# Shaping a nanobody against barstar

How does a binder hold a surface where oily side chains sit beside charged ones? Burying hydrocarbon is favorable, but polar groups stripped of water need new partners. That is the problem posed by a stretch of helix and its neighboring loops on barstar, the bacterial inhibitor of barnase.

The target sequence: MGLYLCVFDDGDELEGVEVGSYADFGFFRDSVTELLEGGKTGDKYPTLILHSDCDGEWTLAECERLKGELEDISAKFRDLPAIQYQSDWQRHVAHFLGLKPTCLYDSFIDVDGEPVLERLSRLCSVAIQSGQSIVFQ

The starting nanobody: EVKLVESGGGLVQPGGSLRLSCAASGSGVLLATMGWYRQTPGKQRDLVADIAYYGTTNYGDSVKGRFTISRDNTKNTVYLQMNSLKPEDTAVYYCYGRDLRFVEYWGQGTQVTVSS

Predicted starting complex, target first:
């Protein structure tokens, strides 16, 4: 039911991130557009924002660019105020783990309660190190 | 809950200037866009100007070049500098904000009157 992003090597999963629903990922990307792109979709972060096919992939070359985009977004979101978790499942995970957002960076969490930006950055690093793509499952 | 409070309206002569302010209060809300609409009796509210969090602005055609919008994100406050005011600028000016979920917030309005 949720969006799962993964890197495979020889059919084995090297790393995976369950972001939440497609709507949760959409809200994350919309927030980047509204806050950092002035509503001009993909103007500064085209690899994250415009490559939104849920059945596709980020190729190795795209992972290089995506990692840079995520680093810039992460730096900016760390300087922005926190928002409340937006979905019921996020609030339940946060309650169970005792999480409270401290800035916008950690206001977007995956199903394990880790910041989406952190997990996507790590996924890009795994993809680059292994010479593989990130696959949307 | 977000509250928007306008100030700075009043009576001014044609060619004069006014500066409107609108402060947003409320915990846990980030307003991606803030701005101003105006309304004259019997008409719909028209966009005067809006401004995104990092400063991208939009202006209505009738105010472009005469009005300047700005925001101070540390104070959650938006400002409208209105120069070269004309009688047709007479209206109730409403502060406007929109959060990341596209929920819209409106102030109670402040009257601007440009006397002829």
């Amino acid at each position: 039911m949720g969006l799962y992003l993964c890197v495979f090597d020889d059919g084995d999963e090297l790393e995976g991130v369950e972001v939440g629903s497609y709507a949760d990922f959409g809200f994350f990307r919309d927030s980047v557009t509204e806050l950092l792109e002035g509503g001009k979709t993909g103007d500064k972060y085209p690899t994250l924002i415009l490559h939104s096919d849920c059945d596709g992939e980020w190729t190795l070359a795209e992972c290089e660019r995506l990692k840079g985009e995520l680093e810039d977004i992460s730096a900016k979101f760390r300087d922005l105020p926190a928002i409340q978790y937006q979905s019921d499942w996020q609030r339940h995970v946060a309650h169970f783990l005792g999480l409270k957002p401290t800035c916008l960076y950690d206001s977007f969490i995956d199903v394990d309660g880790e910041p989406v930006l952190e997990r996507l950055s790590r996924l890009c690093s795994v993809a680059i190190q292994s010479g593989q793509s990130i696959v949307f499952q | 809950e977000v509250k928007l409070v306008e100030s700075g309206g009043g009576l001014v002569q044609p060619g004069g200037s006014l500066r409107l302010s609108c402060a947003a209060s409320g915990s846990g809300v980030l307003l991606a866009t803030m701005g101003w609409y105006r309304q004259t009796p019997g008409k719909q509210r028209d966009l005067v100007a809006d401004i995104a969090y990092y400063g991208t602005t939009n202006y209505g055609d009738s105010v472009k070049g005469r009005f300047t919008i700005s925001r101070d994100n540390t104070k959650n406050t938006v400002y409208l500098q209105m120069n070269s005011l004309k009688p047709e600028d007479t209206a109730v000016y409403y502060c406007y904000g929109r959060d990341l979920r596209f929920v819209e917030y409106w102030g109670q309005g402040t009257q601007v009157t440009v006397s002829s």

Every structure and binding outcome here is a computer prediction, not a measurement. Positions run sequentially along each chain, without antibody numbering. Each round is compared with the baseline, the best design so far. The first baseline is the starting nanobody, which the model cannot place reliably on barstar.

## Round 1: Y to H at position 54

Problem: Is this CDR2 swap likely to make the binder stickier?

Solution: No, likely about unchanged. Histidine offers a smaller, more polar ring, but neither version finds a dependable pose. The baseline stays.

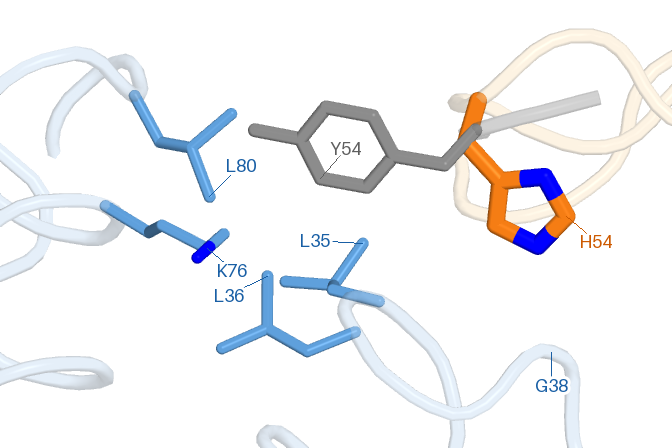
Y to H at binder position 54 near barstar's L35, L36 and G38, with the old side chain gray, the new orange and target residues blue. In every panel, a dashed line is a polar contact in that particular model; the text counts only contacts that most of the models share.

## Round 2: R to N at position 98, L to M at position 100

Problem: Does predicted binding survive these CDR3 swaps intact?

Solution: No, it weakens. A positive charge disappears and a branched side chain becomes a flexible one. With both poses uncertain, contacts cannot explain the decline, and neither swap is kept.

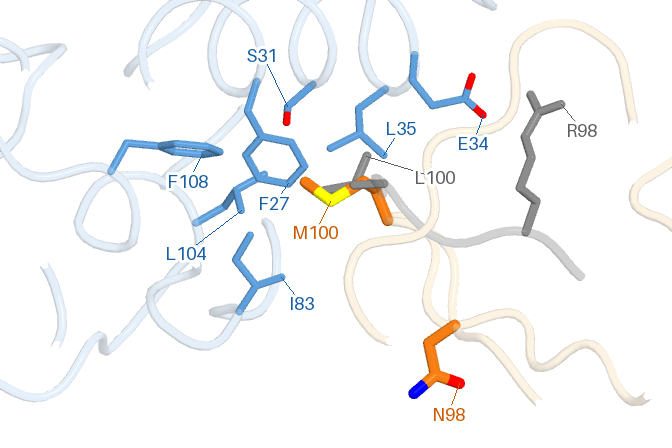
R to N at position 98 and L to M at position 100, with barstar's F27, S31, E34 and L35.

## Round 3: A to L at position 32, L to K at position 100

Problem: Is this pair predicted to be beneficial, detrimental or neutral?

Solution: Detrimental. CDR1 gains bulk and CDR3 gains charge, but there is still no reliable pose to show which matters. The baseline stands.

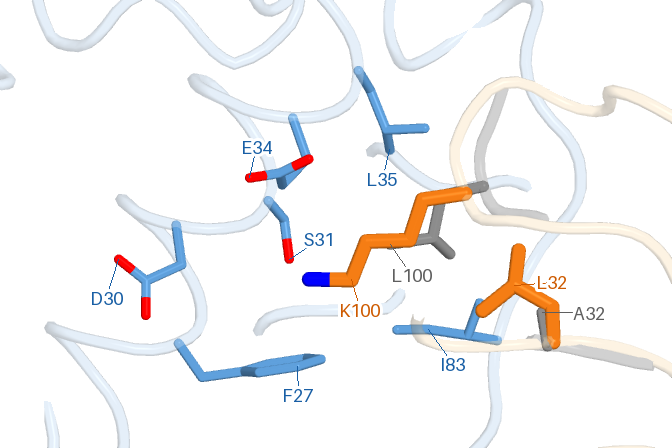
A to L at position 32 and L to K at position 100 near barstar's F27, E34 and L35, with the old binder laid onto the new pose.

## Round 4: G to Q at position 28, L to W at position 100

Problem: Does this variant weaken or strengthen the modelled association?

Solution: It weakens it. Both swaps enlarge a loop residue, in CDR1 and CDR3 respectively, but the placement remains too uncertain to blame crowding. Both are dropped.

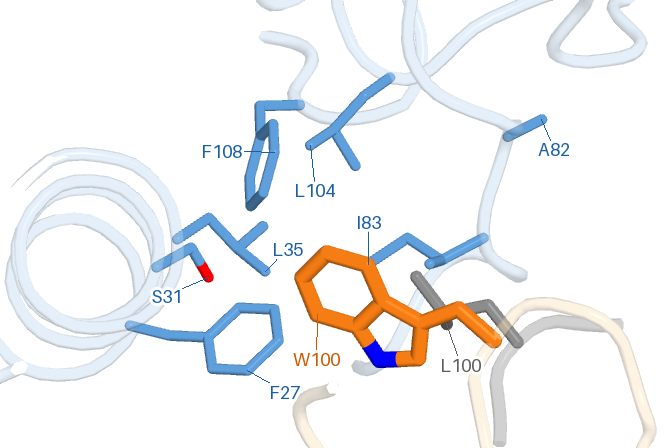
L to W at position 100 near barstar's F27, L35 and I83, with the old binder laid onto the new pose.

## Round 5: A to S at position 32, Y to I at position 54

Problem: Could these swaps cost the binder some of its grip?

Solution: No, the predicted grip tightens greatly. A well-defined pose appears, with binder S32 against barstar's E34 and binder I54 against its L36 and G38. Compact, oily isoleucine plausibly suits that leucine, and small, polar serine the glutamate's surroundings, though the credit cannot be divided. Both enter the baseline.

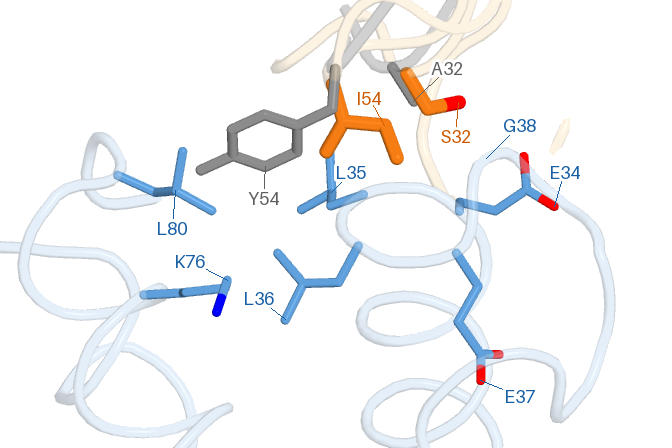
A to S at position 32 and Y to I at position 54, with barstar's E34, L36 and G38.

## Round 6: Y to K at position 53, L to M at position 100

Problem: Is this pair likely to make the binder stickier?

Solution: No, likely far less sticky. In the baseline, binder Y53 rests on barstar's L35 and L80, and binder L100 on its F27, S31 and L35. The variant has no dependable pose. Charged lysine seems a poor partner for leucines, but methionine may contribute too. Neither is kept.

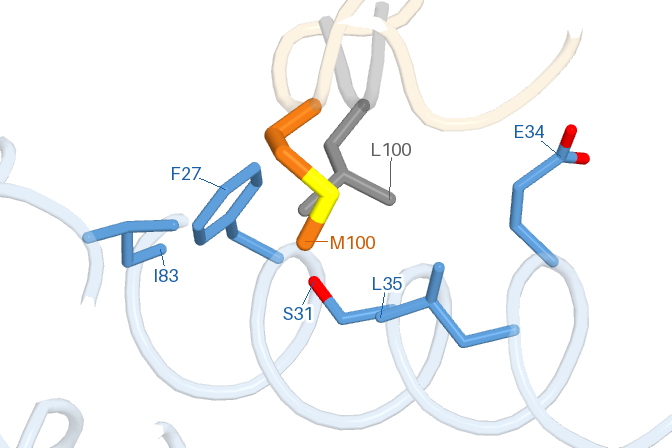
L to M at position 100, with barstar's F27, S31 and L35.

## Round 7: L to F at position 100

Problem: Does predicted binding survive this swap intact?

Solution: No, it weakens sharply. Leucine's fit against barstar's F27, S31 and L35 gives way to an uncertain pose. Phenylalanine is also hydrophobic, so shape probably matters here, and a broad, rigid ring may not fit. Leucine stays.

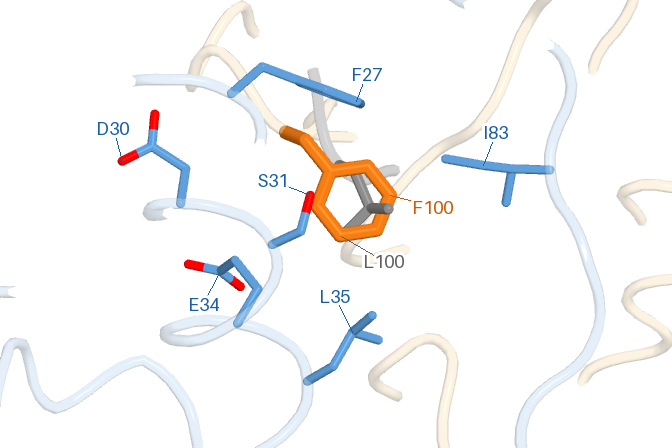
L to F at position 100, with barstar's F27, S31, E34 and L35.

## Round 8: S to I at position 32, A to L at position 52

Problem: Which label does the prediction give this pair: beneficial, detrimental or neutral?

Solution: Detrimental. Binder I32 keeps barstar's E34 and adds its L35, while binder L52 touches its G38 as alanine did. Elsewhere, barstar's I83 gains the binder's L100 but loses its L30, and binder I54 leaves barstar's L36. The added bulk may shift the loops out of register. The baseline holds.

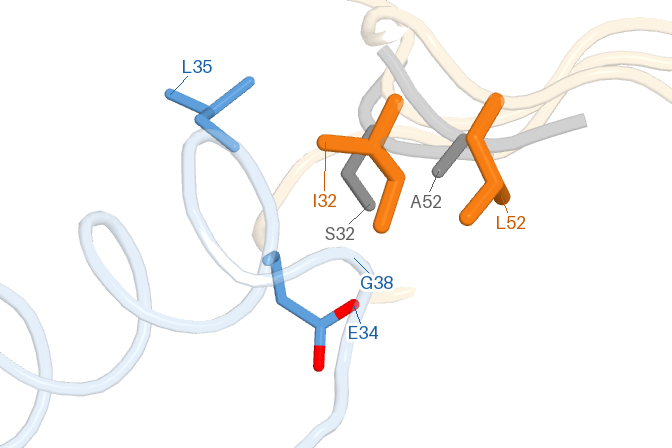
S to I at position 32 and A to L at position 52, with barstar's E34, L35 and G38.

## Round 9: G to P at position 28, S to T at position 32

Problem: Do these CDR1 swaps weaken or strengthen the modelled association?

Solution: They weaken it greatly. Binder G28 grazes barstar's A82 and I83, whereas proline makes no lasting contact. Binder T32 touches barstar's L35 as well as E34, and binder L100 picks up its I83. Proline may constrain the loop, or threonine's branch may crowd it, as isoleucine's might in round 8. Both are discarded.

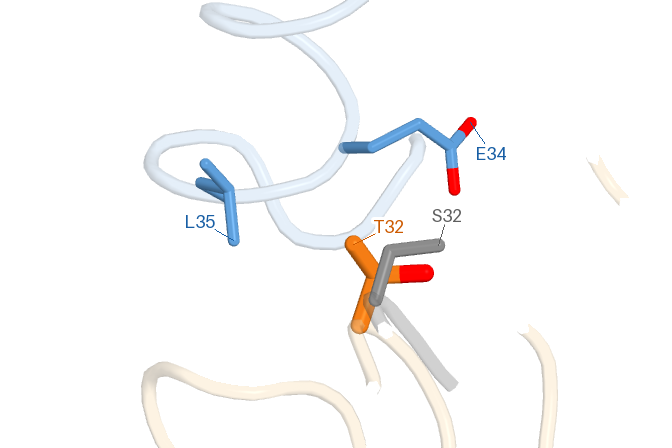
S to T at position 32, with barstar's E34 and L35.

## Round 10: L to S at position 100

Problem: Could this swap cost the binder some of its grip?

Solution: Yes, the predicted grip loosens drastically, and the pose becomes unreliable. Serine is probably too short and polar to cover barstar's F27, S31 and L35 as leucine does. Together with round 7, this suggests the spot needs both oiliness and fit. Leucine remains.

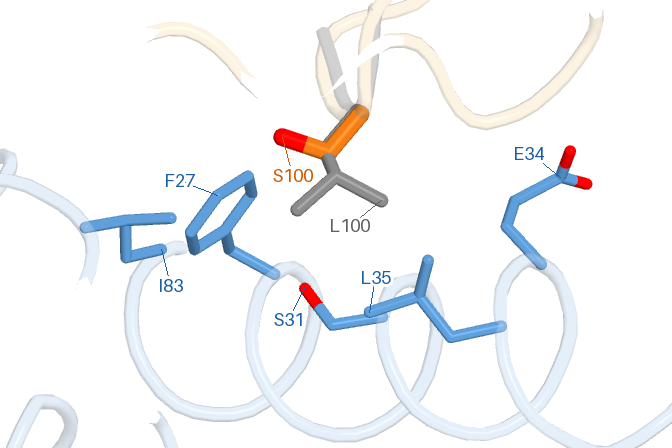
L to S at position 100 near barstar's F27, S31 and L35, with the variant laid onto the earlier design's pose.

## Round 11: I to L at position 54

Problem: Is this exchange of isomers likely to make the binder stickier?

Solution: No, likely less sticky. Isoleucine lies against barstar's L36 and G38, while leucine meets its L35 instead, and binder S32 loses barstar's E34. Moving the branch one carbon outward apparently changes how the loop sits. Isoleucine stays.

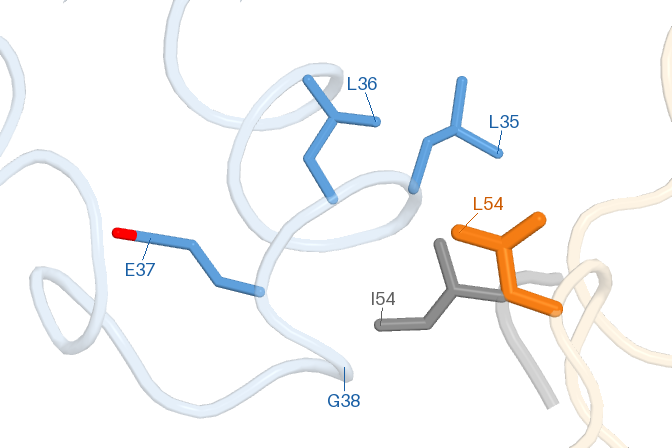
I to L at position 54, with barstar's L35, L36 and G38.

## Round 12: A to N at position 52

Problem: Does predicted binding survive this CDR2 swap intact?

Solution: Yes, and it improves. Alanine merely touches barstar's G38, whereas asparagine hydrogen-bonds to its backbone. Glycine has no side chain to shield that backbone, so a polar partner plausibly offers what alanine and round 8's leucine cannot. N52 joins the baseline.

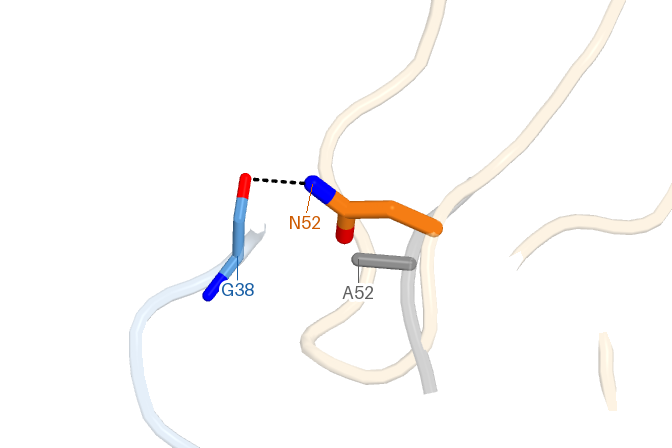
A to N at position 52, with barstar's G38.

## Round 13: L to S at position 100, F to Y at position 102

Problem: Are these CDR3 swaps expected to be beneficial, detrimental or neutral?

Solution: Strongly detrimental. In this baseline, binder L100 covers barstar's F27, S31, E34 and L35, and binder F102 leans on its E34. The variant cannot be placed reliably. Serine alone had that effect in round 10, so we learn little about tyrosine's added hydroxyl. Neither carries forward.

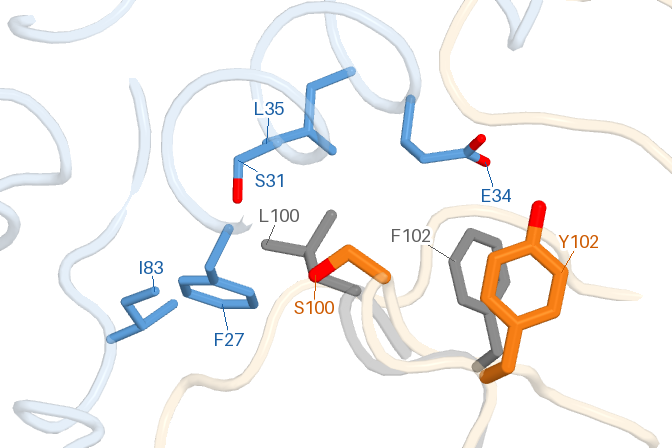
L to S at position 100 and F to Y at position 102 near barstar's F27, E34 and L35, with the variant laid onto the earlier design's pose.

## Round 14: G to L at position 28

Problem: Does this variant weaken or strengthen the modelled association?

Solution: Neither, to any clear degree. Binder G28 now shares a backbone-to-backbone hydrogen bond with barstar's Q84. Leucine preserves it and adds packing against barstar's A82, I83 and Q84. The contacts do not explain why that brings no gain. Glycine stays.

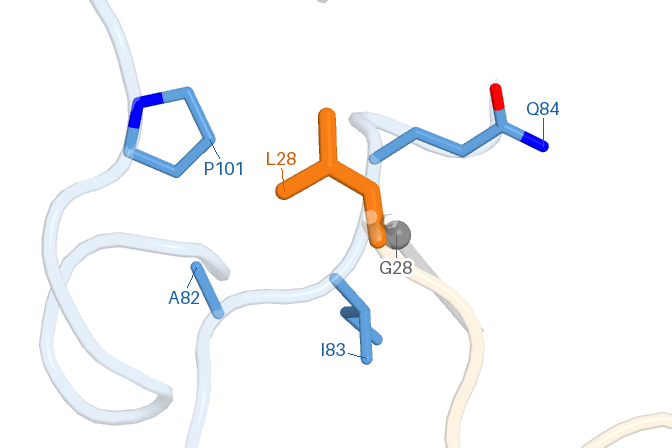
G to L at position 28, with barstar's A82, I83 and Q84.

## Round 15: Y to F at position 53, R to P at position 101

Problem: Could this pair cost the binder some of its grip?

Solution: Yes, the predicted grip loosens greatly. Binder R101 lies against barstar's F27 and Q86 and hydrogen-bonds to Q86, while proline holds no steady contact. The binder's ring at 53 keeps barstar's L35 but trades L80 for I83. The hydrogen bonds from binder G28 and N52 also vanish. Losing arginine's reach is a plausible cause, but the swaps are not separated. The baseline stands.

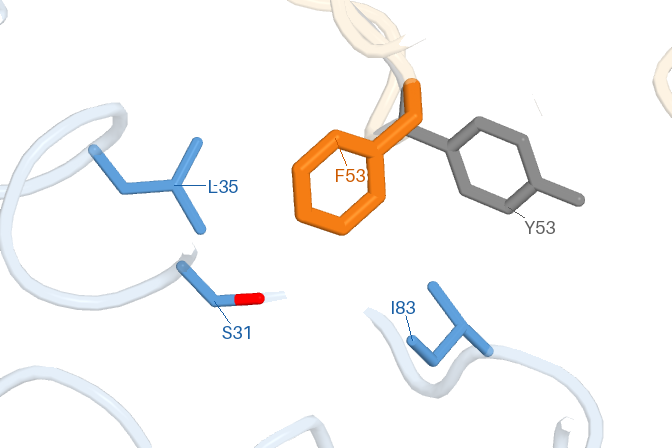
Y to F at position 53 near barstar's S31, L35 and I83, with the old binder laid onto the new pose.

## Round 16: L to I at position 30

Problem: Is this CDR1 swap likely to make the binder stickier?

Solution: Yes, likely stickier. Both isomers nestle against barstar's L35, P81, I83 and L104, so the contacts do not explain the gain. Isoleucine may simply fit this oily cluster more closely. I30 enters the baseline.

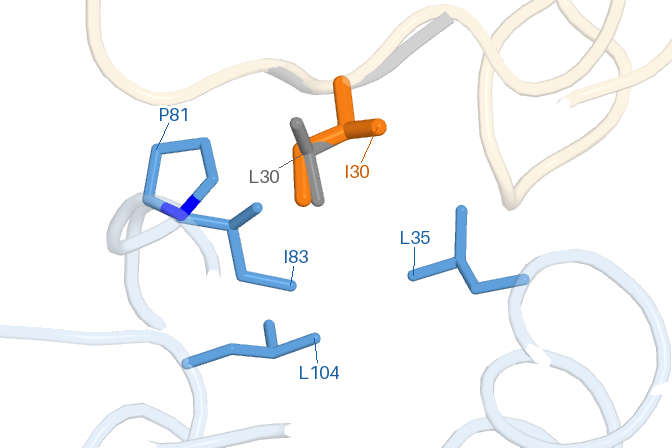
L to I at position 30, with barstar's L35, P81, I83 and L104.

## What barstar asks of a binder

The best design carries I30, S32, N52 and I54. It has a confidently modelled interface and is predicted to bind far better than the start.

Its sequence: EVKLVESGGGLVQPGGSLRLSCAASGSGVILSTMGWYRQTPGKQRDLVADINYIGTTNYGDSVKGRFTISRDNTKNTVYLQMNSLKPEDTAVYYCYGRDLRFVEYWGQGTQVTVSS

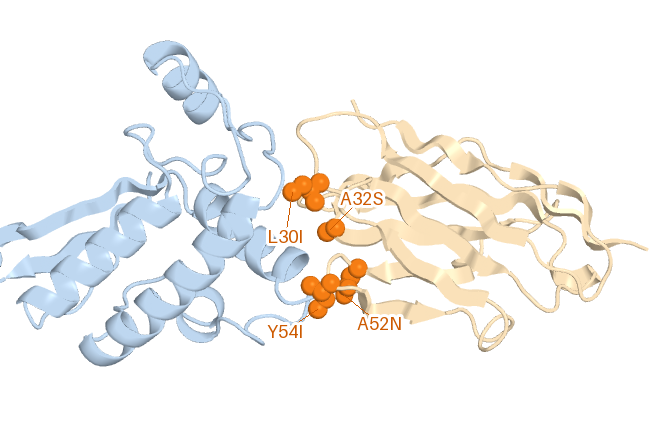
The final complex, with barstar pale blue, the binder pale orange and side chains that differ from the start as orange spheres.

The predictions favor a closely fitted hydrophobic center around barstar's L35, supplied by the binder's I30, Y53 and L100, with its I54 alongside on barstar's L36 and G38. Branching matters: isoleucine is preferred to leucine at binder positions 30 and 54, while leucine beats phenylalanine and serine at 100.

Around that center, the favored design provides polar partners. Binder N52 hydrogen-bonds to the backbone of barstar's G38, the binder's backbone at 28 to Q84, and binder R101 to Q86. Barstar's E34 forms a salt bridge with binder R98 and is flanked by binder F102. Small serine is retained at binder position 32, although it has no steady contact in the final model.

On weaker evidence from paired swaps, the predictions discourage proline at binder positions 28 and 101, lysine at 53, and branched side chains at 32. Above all, they favor keeping L100 and choosing fit over added bulk.